# Substitutions in an antibody Fv against a retroviral-like aspartic protease

The target is a retroviral-like aspartic protease family protein from Chloroflexota, possibly a single domain of it.

Target sequence: MTISFEYDSGYPGPAFPVMEISLSNHKGEHLTAVTAYIDTGSDASTIPLAILGQIAARHLDHRWARAIEGTRYAVNTYLVTIHIGSEQLNGIQVIANEHTDEVIIGRDVLNQLHLTLDGLGLTTTISQLDS

Starting Fv, numbered sequentially along each chain: VH: QVQLQQSDAELVKPGASVKISCKASGYTFIGYVMHWVKQKPEQGLEWIGYIIPGSGKTKYNEKFKGKATLTADKSSSTAYMQLNSLTSEDSAVYFCKMGYPDYWGQGTTLTVSS VL: DIVMTQSQKFMSTSLGNRVSVTCKASQNIFNRLAWFQQKPGQSPKTLIYSASNRYSGVPDRFTGSGSGTDFTLTINNVQSEDLAEYFCQQNRKHPQTFGGGTKLEIK

Predicted complex (target, then binder):
Amino acid sequence: MTISFEYDSGYPGPAFPVMEISLSNHKGEHLTAVTAYIDTGSDASTIPLAILGQIAARHLDHRWARAIEGTRYAVNTYLVTIHIGSEQLNGIQVIANEHTDEVIIGRDVLNQLHLTLDGLGLTTTISQLDS
Amino acid sequence: QVQLQQSDAELVKPGASVKISCKASGYTFIGYVMHWVKQKPEQGLEWIGYIIPGSGKTKYNEKFKGKATLTADKSSSTAYMQLNSLTSEDSAVYFCKMGYPDYWGQGTTLTVSS
Amino acid sequence: DIVMTQSQKFMSTSLGNRVSVTCKASQNIFNRLAWFQQKPGQSPKTLIYSASNRYSGVPDRFTGSGSGTDFTLTINNVQSEDLAEYFCQQNRKHPQTFGGGTKLEIK
Repeated sequence: MTISFEYDSGYPGPAFPVMEISLSNHKGEHLTAVTAYIDTGSDASTIPLAILGQIAARHLDHRWARAIEGTRYAVNTYLVTIHIGSEQLNGIQVIANEHTDEVIIGRDVLNQLHLTLDGLGLTTTISQLDS
Repeated sequence: QVQLQQSDAELVKPGASVKISCKASGYTFIGYVMHWVKQKPEQGLEWIGYIIPGSGKTKYNEKFKGKATLTADKSSSTAYMQLNSLTSEDSAVYFCKMGYPDYWGQGTTLTVSS
Repeated sequence: DIVMTQSQKFMSTSLGNRVSVTCKASQNIFNRLAWFQQKPGQSPKTLIYSASNRYSGVPDRFTGSGSGTDFTLTINNVQSEDLAEYFCQQNRKHPQTFGGGTKLEIK
């Protein structure tokens, strides 16, 4: 079983690979559907603080992250459940994004998926394993 | 600087075909989708389709299948739209557009008149 | 096909006022919506992408809001150069579709 999504061809720059997901708190409550931007270069997934508040996500802790220039800064992490098609990824520790309204899905989620980024067809495909 | 330069206005007779060009400069042509849009003053904007210049693959609005054919020449960084079996309903301004901001061609006016 | 409806075909306002242009999708398009400005005799110009993000060089008096099916372009402190037609467009599903447009007149 596969799910496919058209890249966002209205995004500035080359068309951006996306997937459609739903976010909820760790109990599966307050489900919110969003477009998520796929970023294989990100270690962790990042969710706008406004959305984390909307789903009443549980704050977990402060962590230190490193900017490109090497300086450290604190980030807040939250516990969410990510719903992709019929799949449910529980207990994902995401970073709060306090600067933009974009949902970014990084390798913490992407490495749990079998996905294809078809740049010649501008299509994201997620293959779901049976059972 | 990104620029999309379209071919000149066309005056053609019903039943003819026309090929509108869109020459791109200032960016990596094969890295961006090229859209085509039709505009009539009283009917608004219609998406015709797009071409992916790197692969040559196309996506069409069903309304324009058989009417429009989208192609691209990578060596000249030029996209083309051929319109076939022209009628007065095809009289419009046609735009090419890349997906990056504010990069629309200047438009090509097509007039189909007997 | 996803139908994009701009129920206000014409709007008239005065300089300095705030106006809101609305756009409704016939089905959920998430944030996959752009706003365009077209001045008479010119090509369209993109103002907003992904429902709420301004393109580079767009004045901050233009703001986009909404998600799902209901979207709004708000123009604060309307200026004389804002005389134009405004269109929404969805790109969630093909065919990509435009709203019918809203012409803004300034008294």

All structures and binding outcomes here are computational predictions, and none has been measured.

## VH Y100S

For the VH Y100S mutant, predicted affinity rises relative to the starting design. VH Tyr100, in CDR-H3, lies against Pro12 and Gly13 in a loop of the target. Serine keeps the contact with Pro12 and gives up the one with Gly13. Lost contact does not itself explain a gain, but a small side chain may let the two loops fit together more comfortably. This mutant becomes the best design so far.

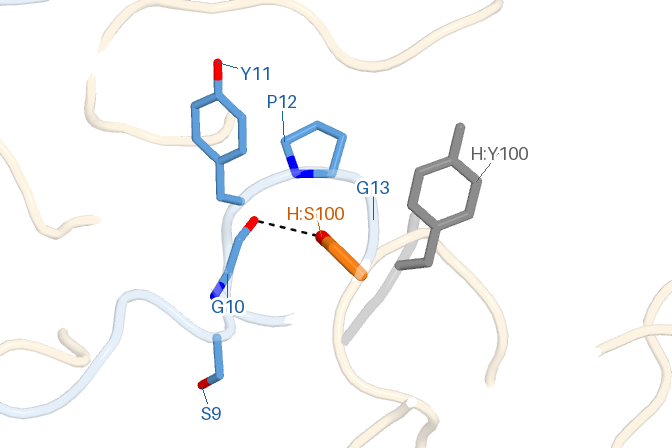
VH Y100S beside target residues Ser9 to Gly13, with the old side chain in gray, the new one in orange and the target in blue. Here and below, any dashes link polar atoms that lie close in one sampled model; the description keeps to bonds found in a majority of the models.

## VH G31T and VL H94R

The modeled complex suggests that VH G31T with VL H94R tightens binding compared with the best design so far. In CDR-H1, VH Gly31 only grazes target Pro14, whereas threonine has a side chain to rest against the ring. In CDR-L3, VL Arg94 keeps the histidine's contact with target Glu6 and adds a salt bridge to it.

Meanwhile, VH Lys59 loses its own bridge to Glu6, and VL Asn53 gains a hydrogen bond to target Asp101. Either substitution could account for the improvement, and both are carried forward.

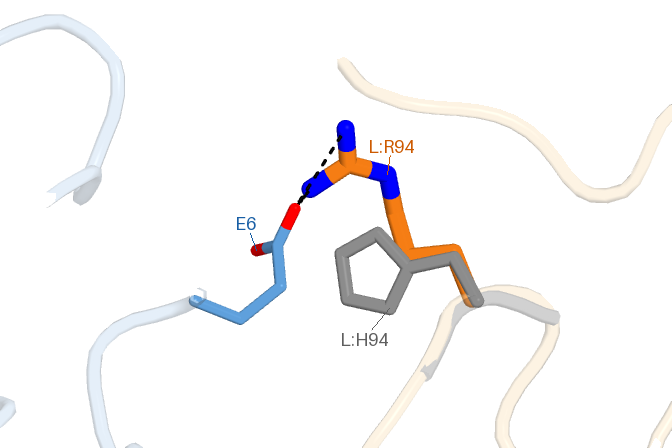
VL H94R beside target Glu6.

## VH V33I, VL N31K and VL Q96F

Once VH V33I, VL N31K and VL Q96F are in the sequence, affinity is expected to be higher. The longer isoleucine at VH 33, in CDR-H1, turns a marginal contact with target Leu122 into hydrophobic packing. In CDR-L1, VL Asn31 only brushes target Thr35 and Tyr37, while lysine forms a salt bridge with target Asp101. VL 96, in CDR-L3, trades a faint contact with target Ser9 for a faint one with Glu6.

Elsewhere, the backbones of VH Ser100 and target Gly13 form a hydrogen bond, VL Phe30 reaches target Thr35, and VL Asn53 releases Asp101. The new packing and charge pairing are plausible contributors, though neither is tested alone. All three substitutions are kept.

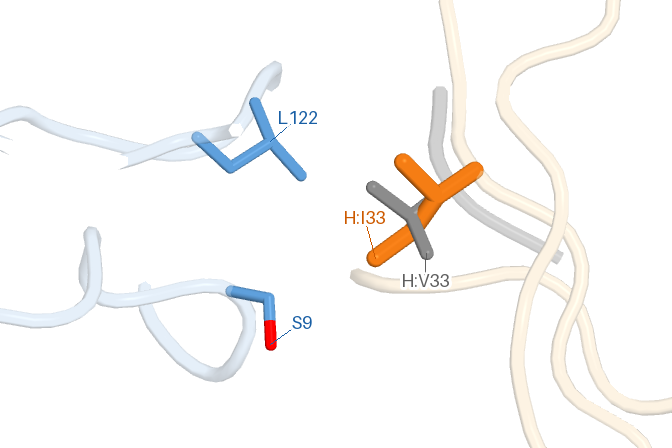
VH V33I with target Ser9 and Leu122.

## VH T58A, VH G99S, VL R94L and VL P95S

For the mutant combining VH T58A, VH G99S, VL R94L and VL P95S, predicted affinity rises. In CDR-H3, VH Gly99 scarcely meets target Ser9, but serine hydrogen-bonds to its backbone. Leucine at VL 94 gives up the arginine's salt bridge and only skims target Glu6, which VH Tyr50 now engages through packing and a hydrogen bond. VH Ile33 moves from target Leu122 to Ser9.

Neither VH 58 in CDR-H2 nor VL 95 in CDR-L3 makes lasting contact before or after, so any effect of theirs is probably indirect. The credit cannot be divided, but the bridge from VL 94 appears dispensable in this setting. All four substitutions enter the best design so far.

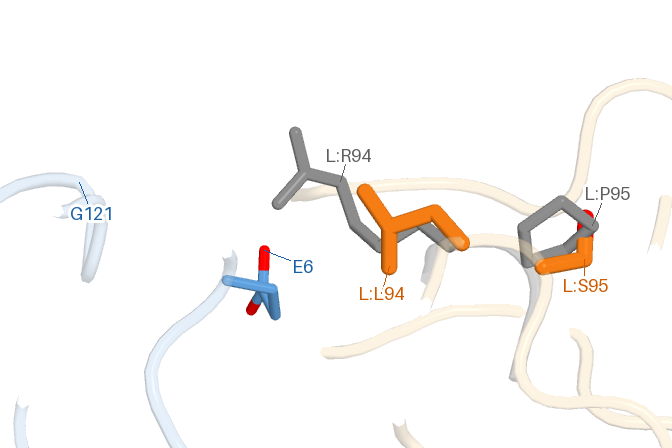
VL R94L and VL P95S with target Glu6 and Gly121.

## VL Y49M

The modeling suggests that VL Y49M greatly loosens binding. VL Tyr49 is a framework residue that rests against target Pro12. With methionine, the Fv cannot be placed reliably, so there are no new contacts to interpret. Aromatic rings stack well against proline, and a flexible methionine may be a poor replacement for that flat surface. The tyrosine stays.

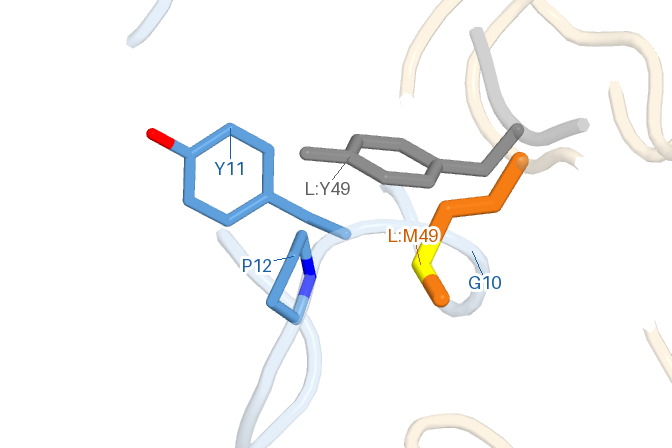
VL Y49M with target Gly10, Tyr11 and Pro12.

## VH S100Y

Once VH S100Y restores the original tyrosine, affinity is expected to be much lower. By this stage VH Ser100 hydrogen-bonds to the backbone of target Ser9, Gly10 and Gly13 while touching Pro12. Tyrosine lies against Pro12 and Gly13 but makes none of these bonds, and VH Tyr50 loses its packing against target Glu6.

Gains elsewhere, including VL Tyr49 against target Tyr11, do not compensate. As in the first mutant, the site seems to suit a small polar residue that can approach the backbone. Serine is retained.

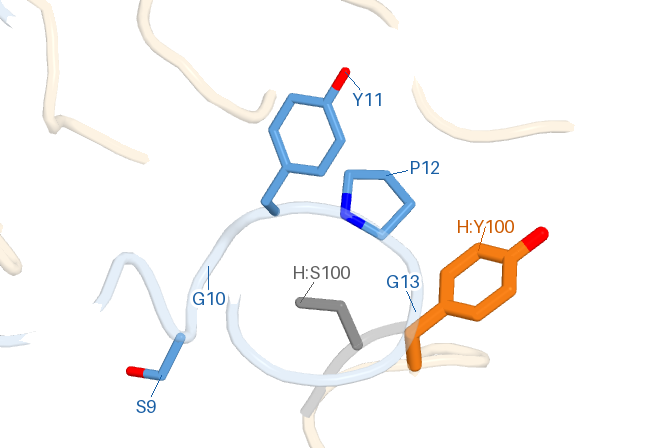
VH S100Y with target residues Ser9 to Gly13.

## VL F30S and VL R92N

For the VL F30S and VL R92N double mutant, predicted affinity falls sharply. VL Phe30, in CDR-L1, covers target Glu20, Ala33, Val34 and Thr35, all on strands, while VL Arg92, in CDR-L3, forms a salt bridge with Glu20. Each replacement offers only a hydrogen bond to Glu20.

VL Arg32 picks up a bridge to that glutamate, but VL Asn91 loses its hydrogen bond to target Asp8. Small polar groups apparently cannot replace the broad ring and the original charge pair, although which loss matters more is unresolved. Neither substitution is kept.

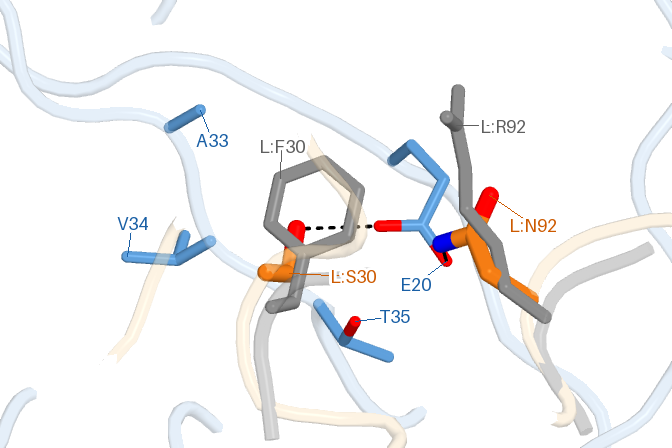
VL F30S and VL R92N with target Glu20, Ala33, Val34 and Thr35.

## VH S100T and VL S52Q

The modeled complex suggests that VH S100T with VL S52Q loosens binding. Threonine at VH 100 preserves the hydrogen bonds to target Ser9 and Gly13 and packs along Gly10, Tyr11 and Pro12, but loses the bond to Gly10. In CDR-L2, glutamine at VL 52 reaches and hydrogen-bonds to target Asp101, which serine hardly contacts.

The extra methyl group of threonine may crowd the loop, or the flexible glutamine may cost more to hold in place than its bond returns. The pair is set aside.

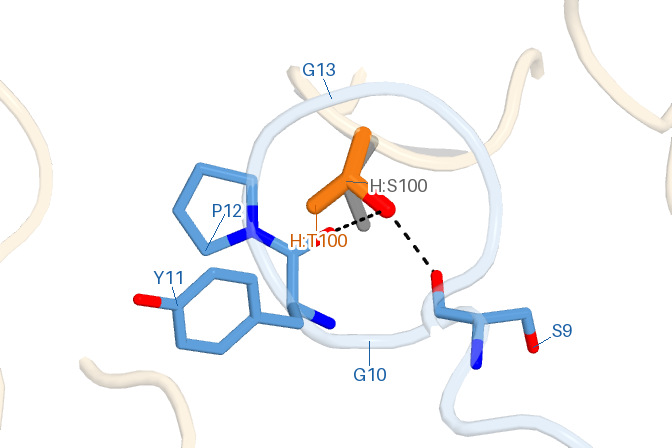
VH S100T with target residues Ser9 to Gly13.

## VH S99Q, VH S100G and VL Y49F

With VH S99Q, VH S100G and VL Y49F in the sequence, affinity is expected to be lower. VH Gln99 lies along target Ser9 and Gly10 and bonds to the backbone of Gly10 and Tyr11 instead of Ser9. Glycine at VH 100 loses the serine's hydrogen bonds and only grazes the loop. VL Phe49 preserves the contact with target Pro12, consistent with a role for the ring there.

Some contacts form elsewhere, but VH Thr31, VH Tyr50 and VL Asn91 each lose one. Smallness alone may be insufficient at VH 100, though this mutant cannot isolate that effect. The best design so far stands.

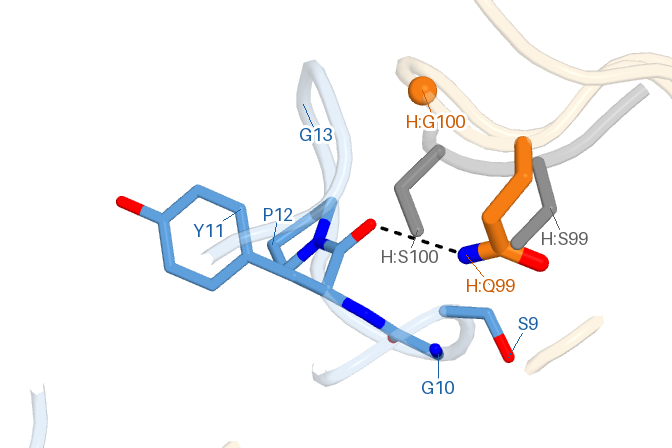
VH S99Q and VH S100G with target residues Ser9 to Gly13.

## VH Y32S, VL N28E and VL S52Q

For the mutant carrying VH Y32S, VL N28E and VL S52Q, predicted affinity falls steeply. VH Tyr32, in CDR-H1, covers target Gly13 and Pro14, and serine makes no lasting contact in its place. In CDR-L1, VL 28 loses a faint contact with target Ala33, while VL Gln52 again bonds to target Asp101.

VH Thr31 also leaves Pro14, and VH Ser100 loses its bond to target Ser9. Removing the ring plausibly weakens the hold on this whole loop, although adding a glutamate opposite an acidic target may contribute. None of the three is kept.

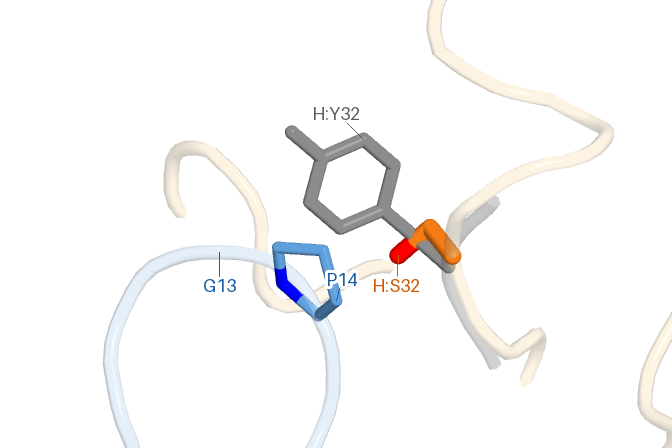
VH Y32S with target Gly13 and Pro14.

## VL L94N

The modeled complex suggests that VL L94N loosens binding considerably. Whereas VL Leu94 only skims target Glu6, asparagine hydrogen-bonds to the backbone of target Tyr7 and Ser9 and to the Ser9 side chain.

However, the Fv shifts on the target. VL Arg32 gains a salt bridge to target Asp8, but VH Tyr50 loses its packing against Glu6 and Leu122, and VH Ser55 bonds to target Leu120 through its backbone instead of its side chain. The new bonds seem to come at the expense of the overall fit, and leucine is retained.

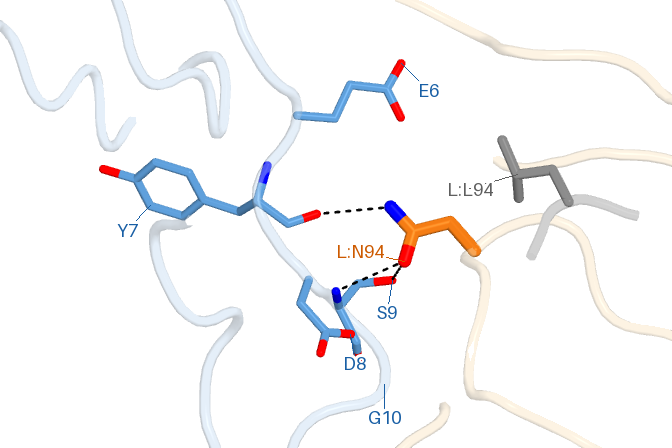
VL L94N with target residues Glu6 to Gly10, the previous binder superimposed on the mutant's pose.

## VH S55D

Once VH S55D is in the sequence, affinity is expected to be far lower. VH Ser55, in CDR-H2, touches target Leu120 and hydrogen-bonds to its backbone. Aspartate keeps the contact but loses the bond. Unlike a hydroxyl, a carboxylate cannot donate a hydrogen bond, and it is costly to bury beside a leucine, either of which could explain the decline.

VH Ile52 also loses contact with target Gly121, and VH Tyr50 its packing against Glu6. Serine stays.

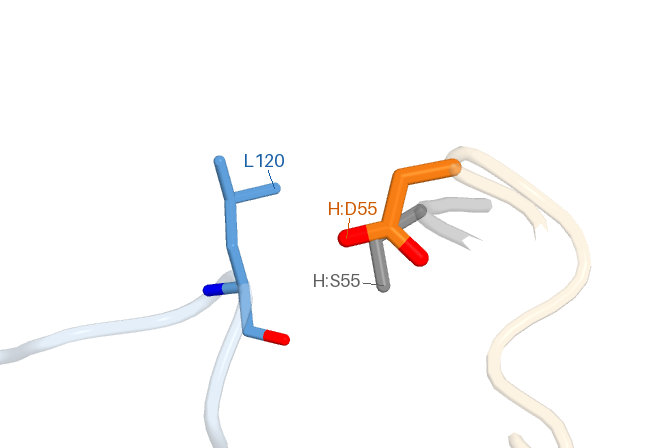
VH S55D beside target Leu120.

## VH Y32Q and VH S99N

For the VH Y32Q and VH S99N double mutant, predicted affinity falls markedly. These substitutions remove the ring over target Gly13 and Pro14 and replace the serine bonded to target Ser9. No dependable arrangement of the complex emerges, so contacts cannot identify the cause. Both mutants lacking VH Tyr32 fare badly, which hints that the ring matters, but each carries other changes. The pair is discarded.

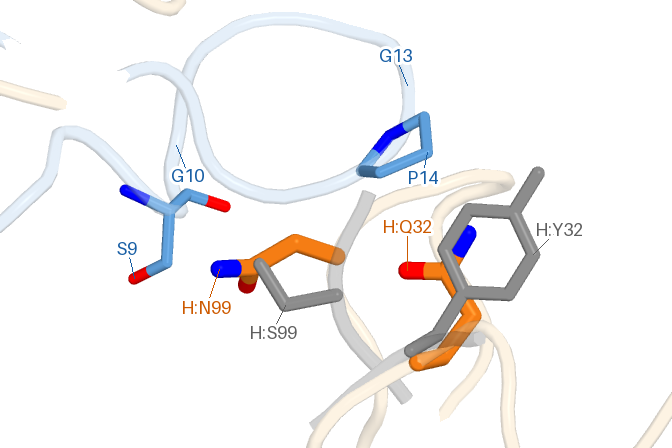
VH S99N and VH Y32Q with target Ser9, Gly10, Gly13 and Pro14, the mutant superimposed on the earlier design's pose.

## VH Y50R

The modeled complex suggests that VH Y50R loosens binding. VH Tyr50, in CDR-H2, hydrogen-bonds to target Glu6 and lies against both Glu6 and Leu122. Arginine forms a salt bridge with Glu6 and bonds to the backbone of target Gly121, but loses that packing.

VH Ser55 and VH Lys59 also lose their bonds to the backbone of target Leu120 and Gly121, respectively. The new charge pair apparently does not repay these losses, and tyrosine is retained.

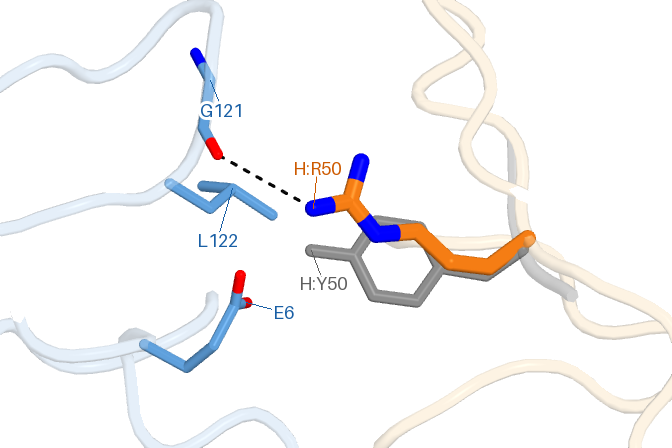
VH Y50R with target Glu6, Gly121 and Leu122.

## The final design

The best design overall is the fourth mutant, which carries VH G31T, V33I, T58A, G99S and Y100S, with VL N31K, H94L, P95S and Q96F. Its interface is modeled with confidence, and it is predicted to bind far more tightly than the starting Fv.

Final sequence: VH: QVQLQQSDAELVKPGASVKISCKASGYTFITYIMHWVKQKPEQGLEWIGYIIPGSGKAKYNEKFKGKATLTADKSSSTAYMQLNSLTSEDSAVYFCKMSSPDYWGQGTTLTVSS VL: DIVMTQSQKFMSTSLGNRVSVTCKASQNIFKRLAWFQQKPGQSPKTLIYSASNRYSGVPDRFTGSGSGTDFTLTINNVQSEDLAEYFCQQNRKLSFTFGGGTKLEIK

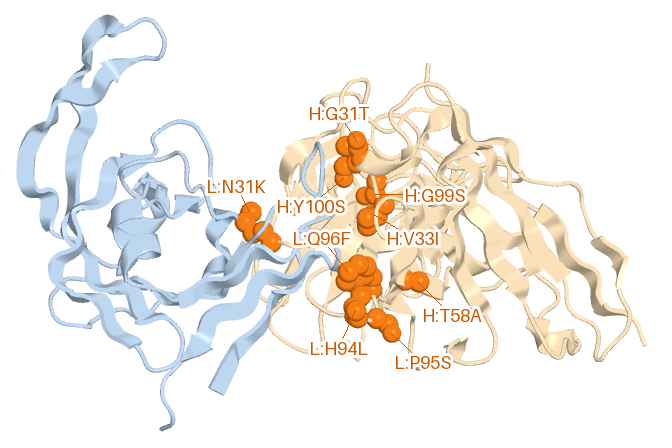
The whole final complex, with the target in pale blue, the binder in pale orange and side chains that differ from the start as orange spheres.

## What this target wants from a binder

Along the target loop from Ser9 to Pro14, the predictions favor small hydrogen-bonding residues against the backbone and aromatic rings against the prolines. Serines at VH 99 and VH 100 fill the first role, and VL Tyr49 and VH Tyr32 the second. The single substitutions give the firmest support to VH Ser100 and VL Tyr49.

Around target Leu120 to Leu122, they favor a neutral hydroxyl at VH 55 and a tyrosine at VH 50 that spans Leu122 and Glu6. The favored design also covers target Ala33 to Thr35 with VL Phe30, and pairs VH Lys59, VL Arg92 and VL Lys31 with target Glu6, Glu20 and Asp101, respectively, though none of these four is tested alone.

The predictions disfavor bulk at VH 100, methionine at VL 49, aspartate at VH 55 and asparagine at VL 94. They also caution against adding a hydrogen bond or salt bridge at the cost of established packing.